Reading substitutions in a minibinder against the UPF0301 protein KDA60_08040

The target is the UPF0301 protein KDA60_08040 from Planctomycetales: MESLRGQLLIAAPQLADPNFRQAVVLRVEHNEDGALGLTLNRPLTTPLHELWQDIGGGSCPSEQPVFSGGPVEGPILCLHRQADVAESEVLPGVFFSGERQHLLDVVRDNRQPFNIYVGYAGWGAGQLEGELKLGGWLTVPATDDTIFRDDSTDLWDDVLRHKGRAILRDTLGIRDFPDEPEWN

The starting design is a 68-residue helical minibinder: MSEEEIFKSLLKKLKKLKKKKGSDFLDEVIEKIEEVLEAMEESKDDEFRENVMNKIFFLINYFMYFFQ

Folding the sequences together gives this model.
Amino acid sequence: MESLRGQLLIAAPQLADPNFRQAVVLRVEHNEDGALGLTLNRPLTTPLHELWQDIGGGSCPSEQPVFSGGPVEGPILCLHRQADVAESEVLPGVFFSGERQHLLDVVRDNRQPFNIYVGYAGWGAGQLEGELKLGGWLTVPATDDTIFRDDSTDLWDDVLRHKGRAILRDTLGIRDFPDEPEWN
Amino acid sequence: MSEEEIFKSLLKKLKKLKKKKGSDFLDEVIEKIEEVLEAMEESKDDEFRENVMNKIFFLINYFMYFFQ
Repeated sequence: MESLRGQLLIAAPQLADPNFRQAVVLRVEHNEDGALGLTLNRPLTTPLHELWQDIGGGSCPSEQPVFSGGPVEGPILCLHRQADVAESEVLPGVFFSGERQHLLDVVRDNRQPFNIYVGYAGWGAGQLEGELKLGGWLTVPATDDTIFRDDSTDLWDDVLRHKGRAILRDTLGIRDFPDEPEWN
Repeated sequence: MSEEEIFKSLLKKLKKLKKKKGSDFLDEVIEKIEEVLEAMEESKDDEFRENVMNKIFFLINYFMYFFQ
């Protein structure tokens, strides 16, 4: 059983739950009480500056989108690179924050990449472990590139192909792969 | 339907896709899956068997998704 933060949960191709179909979820916390994750590839049409005004954060010139972090409504959360306002470190150099003052500082600084998430994915005690055993999710270590991408449209396809090729190589011993032009 | 029955159905679908596409790569993938399944049937390690089955289940769905 993997209990470490910083792993990606890749929705298996057959997973049909509309909340997670083709989702790539970063595991921010995972312990005996449950798990918390942020969906990396669900941008909303709301630009950050509109959200920022709505929550009293002042002006924000950024045109970047806000993300839906998951189906559990509530907080605004951030993945970012500013260690001095980090509440936890998810990967080397990638930090998580949710306290209002930390979010304000990250967005106002605006010198390093960050993403703002509304809502999150939550699992209760033992729930994620059960879903992993049933094959609903596959895991791979996250990288900085999977989090701070310019465009998350192809993220699920990219990580799925990478994992599929790894299984072909490591489990089946197949090392010669065809071109992938027709794969959607 | 049991996981075993679902797995057998998916493997049949992959074999049909291979015949339809005429792919040497899919021939190799299917052959290796069958070799690994035979080795798995001989193993007494339940954790190993479960891990291998999950990976093969993933691969079959991966190919069915991408080779439609």

The binder's third helix lies along a helical stretch of the target that includes Leu160, Arg161, Gly164, Ile167 and Leu168, and also reaches the target's Pro13, Gln14 and Leu138. Its second helix meets the target's Leu172 and Ile174, where a long loop begins its run toward Trp183.

All structures and effects on binding described here are computed, not measured. Each mutant is built on, and compared with, the best design so far, called the reference.

1. Is binding gained or reduced with F25Q/K55H? Gained, by the prediction. Binder residue 55 stays against the target's Ile167, and as histidine it adds a hydrogen bond to Thr171. Gln25 keeps the target's Pro178 but trades Ile174 for Phe177. The binder also settles differently, bringing its Lys21 and Leu26 against the target's Trp183 and its Gly22 into a backbone hydrogen bond with Asn184. The histidine's new bond may help, but the credit cannot be divided. Both substitutions enter the reference.

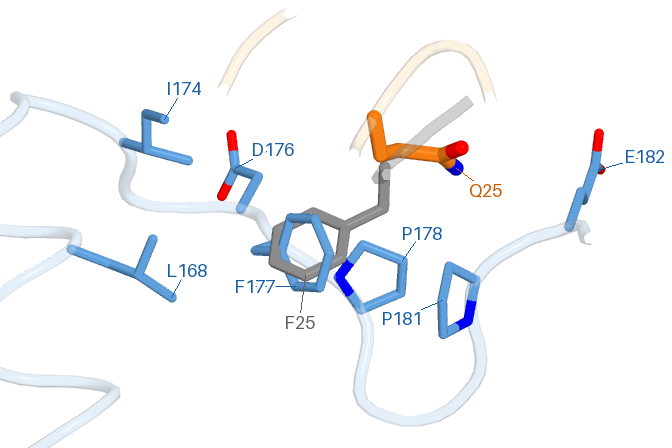
F25Q is shown near the target's Ile174, Phe177 and Pro178, with the old side chain gray, the new one orange and target residues blue. Only one of the repeated predictions is pictured each time, with dashes for its possible hydrogen bonds; the text counts only contacts that most of the models share.

2. If we swap in S23H/N61D, does the binder hold the target any differently? Not really; predicted binding is about the same. In a binder loop, residue 23 moves from the target's Trp183 to Pro181. On the third helix, Asn61 rests against the target's Pro13 and Leu138, whereas Asp61 only grazes Gln14. These contacts seem dispensable here, although opposing effects could be cancelling. The reference stays.

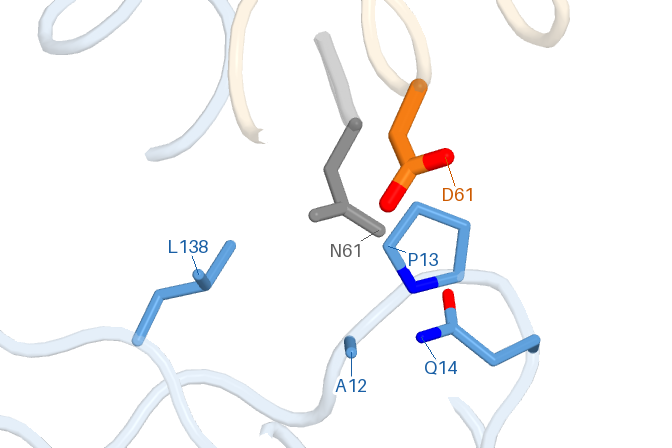
N61D is shown with the target's Ala12, Pro13, Gln14 and Leu138.

3. Is N61Y/F67W good or bad for binding? Bad, the prediction says. Tyr61 spreads over the target's Ala12, Pro13 and Gln14 but leaves Leu138. Trp67, like the phenylalanine before it, lies along the target loop from Phe177 to Trp183. Meanwhile the binder's Phe57 loses the target's Gly135 and Leu138. The larger rings may hinder the seating of the third helix, though either could be responsible. Neither is kept.

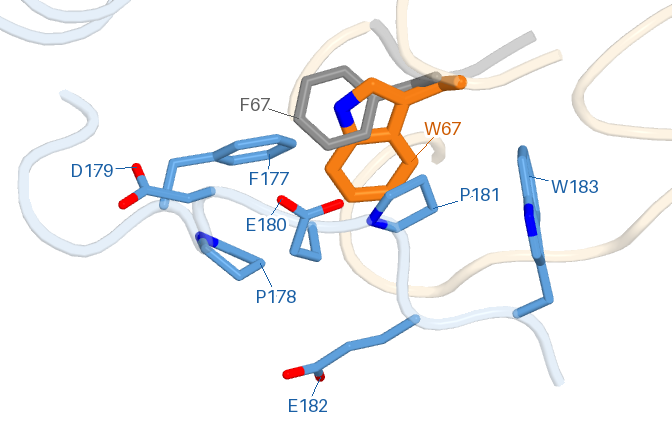
F67W is shown beside the target loop from Phe177 to Trp183.

4. Assume F57R is introduced: is binding predicted to drop? No, it is predicted to rise. On the third helix, Phe57 touches the target's Gly135 and Leu138, while Arg57 touches only Leu138. The contacts do not explain the gain. Perhaps this spot suits a side chain whose hydrocarbon stem can lean on leucine while its charged tip stays in water. Arg57 joins the reference.

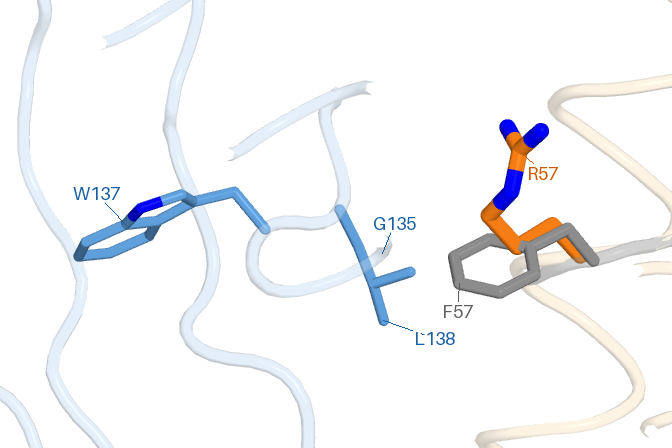
F57R is shown with the target's Gly135, Trp137 and Leu138.

5. How would you characterise the effect of F58G? Unfavourable: predicted binding suffers. The binder's Phe58 sits among the target's Leu138, Val140, Leu160, Lys163, Gly164 and Ile167, bridging a strand and a helix. Glycine makes only faint contact with Leu138, Lys163 and Ile167. Removing the ring probably leaves a hydrophobic hollow unfilled, and glycine also tends to destabilise helices. Phe58 stays.

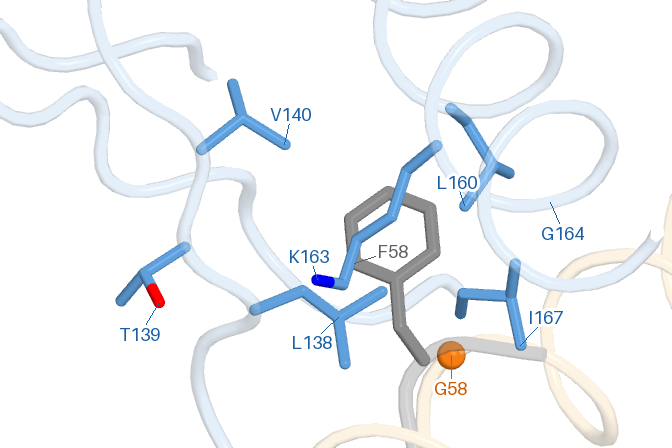
F58G is shown among the target's Leu138, Val140, Leu160, Lys163 and Ile167.

6. Does Y62W bring a gain or a reduction in binding? A large predicted reduction. Tyr62, a helical turn beyond Phe58, lies on the target's Leu160, Arg161 and Gly164. Tryptophan keeps these, reaches Leu168 and forms a hydrogen bond to the backbone of Leu160. Yet its neighbours on the binder lose ground: Phe58 leaves the target's Val140, Asn61 leaves Leu138 and Tyr65 leaves Leu160. The bulky ring may wedge the helices apart, so a well-connected residue can still be costly. The reference is unchanged.

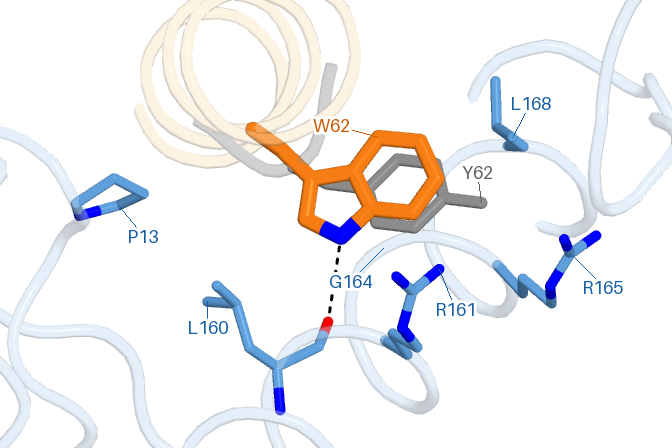
Y62W is shown against the target's Leu160, Arg161, Gly164 and Leu168.

7. With S23N/N51D/F66I swapped in, does the binder hold on any differently? Yes, it is predicted to hold less well. Asn23 keeps the target's Trp183 and adds a hydrogen bond to the backbone of Glu182, while binder residue 51 has no lasting contact in either form. Phe66 covers the target's Asp157, Leu160 and Arg161, but Ile66 merely brushes Arg161 and Pro181. Lost cover over Leu160 is a plausible cause, though it is not tested alone. The mutant is set aside.

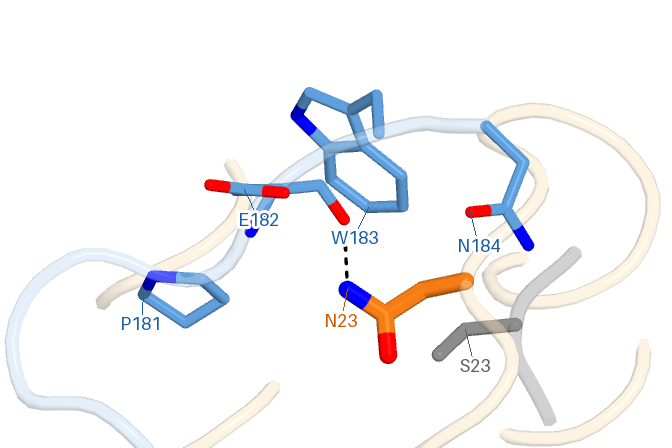
S23N is shown near the target's Pro181, Glu182, Trp183 and Asn184.

8. Good or bad for binding: Y62R/F66E? Very bad, as modelled. Arg62 retains only the target's Arg161, placing like charges together, and Glu66 scarcely reaches Arg161 and Pro181. Neither now covers the target's Leu160. The binder moves, and its Lys21 and Gly22 lose their backbone hydrogen bonds to the target's Asn184. Together, the charged residues seem poor replacements for rings over this nonpolar surface. Neither is carried forward.

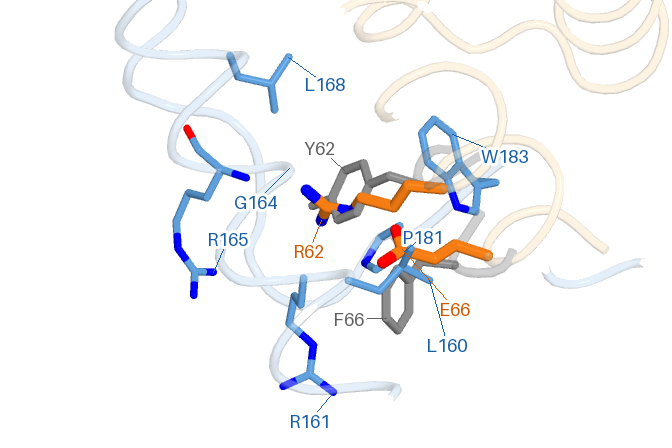
Y62R/F66E is shown with the target's Leu160, Arg161, Gly164 and Pro181.

9. Suppose F67L is made: is binding predicted to drop? Yes, it is. Near the binder's end, Phe67 touches the target's Phe177, Pro181 and Trp183, whereas leucine reaches only Trp183. Aromatic rings fit well against prolines and other rings, so the lost contacts may matter in this particular reference. Phe67 remains.

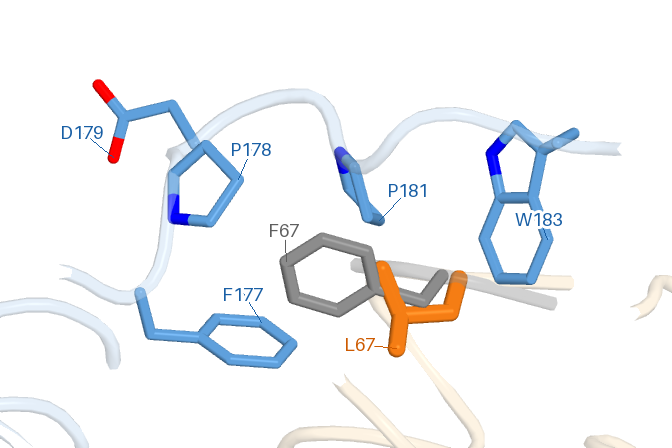
F67L is shown with the target's Phe177, Pro181 and Trp183.

10. What is the effect of K21L/E47F/Y62S on binding? Strongly unfavourable in the prediction. Leu21, on the first helix, still meets the target's Trp183, but the binder's backbone hydrogen bonds to Asn184 disappear. Binder residue 47 stays clear of the target before and after. Ser62 keeps the target's Leu160 but loses Arg161 and Gly164. Serine may be too small and polar to fill this space, although the other substitutions could contribute. The reference stands.

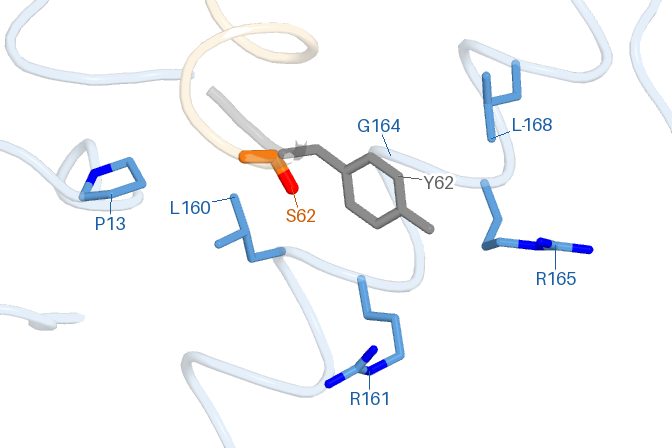
Y62S is shown with the target's Leu160, Arg161 and Gly164.

11. Is binding gained or reduced with Y62M? A gain is predicted. Methionine keeps the target's Leu160 and Gly164 and gives up Arg161. Further along the helix, the binder's Asn54 now touches the target's Gly135 and hydrogen-bonds to the backbone of Lys133, while Arg57 reaches Gln14. The backbone bonds to the target's Asn184 vanish here too, so they appear inessential. A flexible, nonpolar chain may fill the space without tryptophan's bulk, arginine's charge or serine's short reach. Met62 enters the reference.

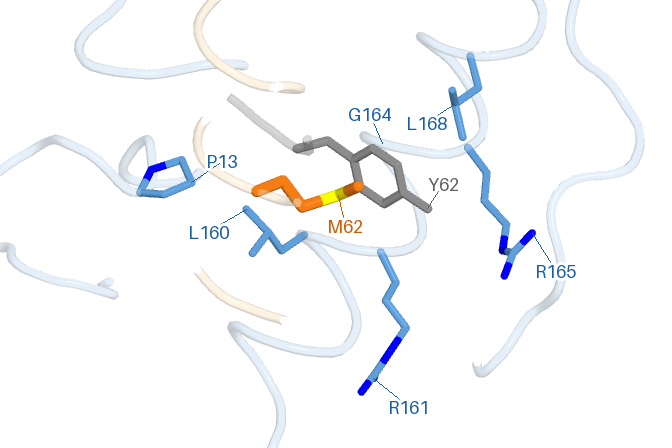
Y62M is shown against the target's Leu160, Arg161 and Gly164.

12. If we swap in F67N, does the binder's hold change? Not really; it is predicted to stay much the same. In this reference Phe67 touches the target's Pro181 and Trp183, and asparagine only skims Glu182 and Trp183. The binder's Met62 and Leu-adjacent surface aside, the notable change is that Met62 and Phe66 both pick up Trp183, which may compensate. Since leucine was costly alongside Tyr62, the value of this ring seems to depend on its surroundings. The reference keeps Phe67.

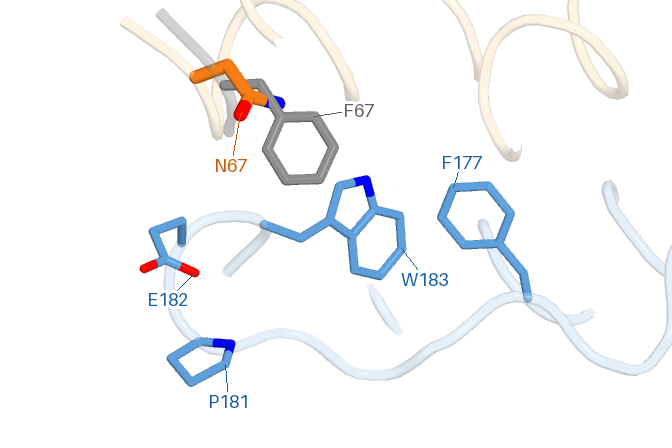
F67N is shown near the target's Pro181, Glu182 and Trp183.

13. Is L59M good or bad for binding? Very bad, according to the prediction. The binder's Leu59 nestles among the target's Gly164, Ile167, Leu168 and Leu172. Methionine loses Gly164 and keeps the rest, while the binder's Asn54 and Arg57 lose their contacts with the target's Lys133, Gly135 and Gln14. Leucine's branched shape probably seats the helix in a way that an unbranched chain does not. Leu59 is retained.

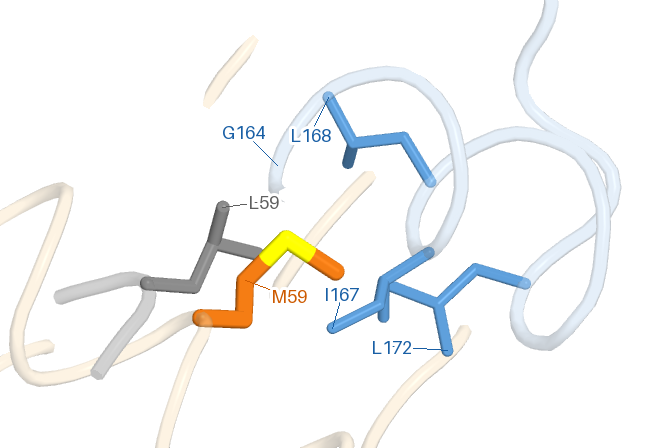
L59M is shown among the target's Gly164, Ile167, Leu168 and Leu172.

14. Assume K32R/E50N/F66L is introduced: is binding predicted to drop? No, it is predicted to improve. On the second helix, Arg32 keeps the target's Leu172 and Ile174 and adds a hydrogen bond to the backbone of Leu172. Glu50 touches the target's Lys133, and Asn50 hydrogen-bonds to that residue's backbone. Leu66 trades the target's Asp157 for Phe177 while still covering Leu160 and Arg161, which isoleucine and glutamate did not manage in their mutants. New polar bonds with preserved nonpolar cover may explain the gain, but no substitution is isolated. All three are kept.

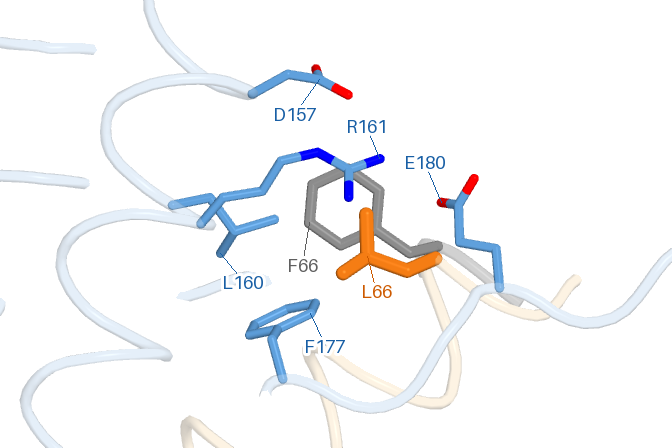
F66L is shown with the target's Asp157, Leu160, Arg161 and Phe177.

15. How would you characterise Y65E/F67M/Q68Y? Strongly unfavourable: predicted binding falls sharply. In the reference, Tyr65 lies against the target's Trp156, Asp157 and Leu160 and hydrogen-bonds to Asp157. Phe67 runs along the target from Pro178 to Pro181, and Gln68 has no regular partner. The mutant cannot be placed reliably on the target, so its contacts are unknown. Replacing tyrosine with a negative charge beside Asp157 is a reasonable suspect, but remains a guess. None is kept.

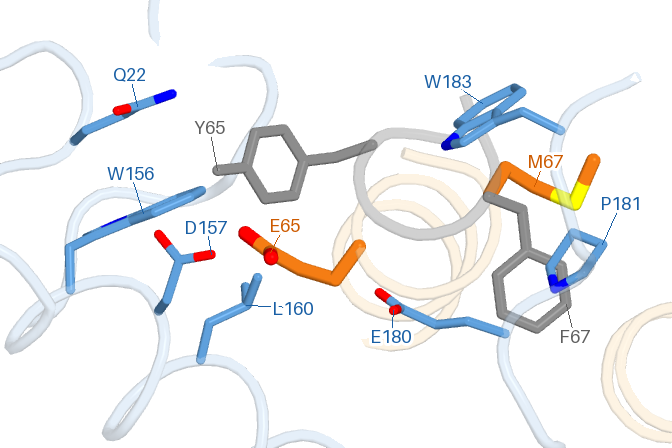
Y65E/F67M, laid onto the earlier design's pose, is shown with the target's Trp156, Asp157, Leu160 and Pro181.

The best design is mutant 14, which carries F25Q/K32R/E50N/K55H/F57R/Y62M/F66L. Its interface is modelled with confidence, and its predicted binding is far better than that of the start.

Its sequence is: MSEEEIFKSLLKKLKKLKKKKGSDQLDEVIERIEEVLEAMEESKDDEFRNNVMNHIRFLINMFMYLFQ

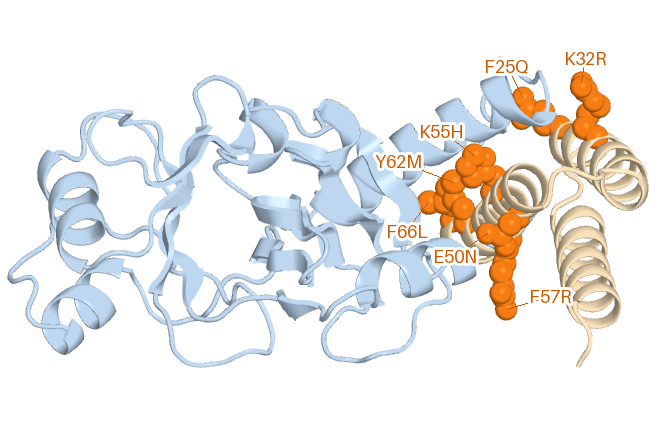
The whole final complex shows the target in pale blue, the binder in pale orange and side chains that differ from the start as orange spheres.

The predictions favour a well-fitted nonpolar face on the binder's third helix. Phe58 fills the space among the target's Leu138, Leu160 and Ile167, Leu59 fits between Gly164 and Leu172, and a slim, flexible Met62 lies over Leu160 and Gly164. Leu66 and Tyr65 extend the cover of Leu160, though their separate contributions are untested. The need for a ring at binder position 67 varies with context.

Around this core, the predictions favour polar side chains. Arg57 helps on its own, while Gln25, Arg32, Asn50 and His55 arrive in successful combinations and hydrogen-bond to the target's backbone or to Thr171. They argue against glycine at binder position 58, methionine at 59 and tryptophan at 62, and less directly against small polar or charged residues at 62 and negative charges at 65 or 66. Added contacts appear useful only when the rest of the helix stays well seated.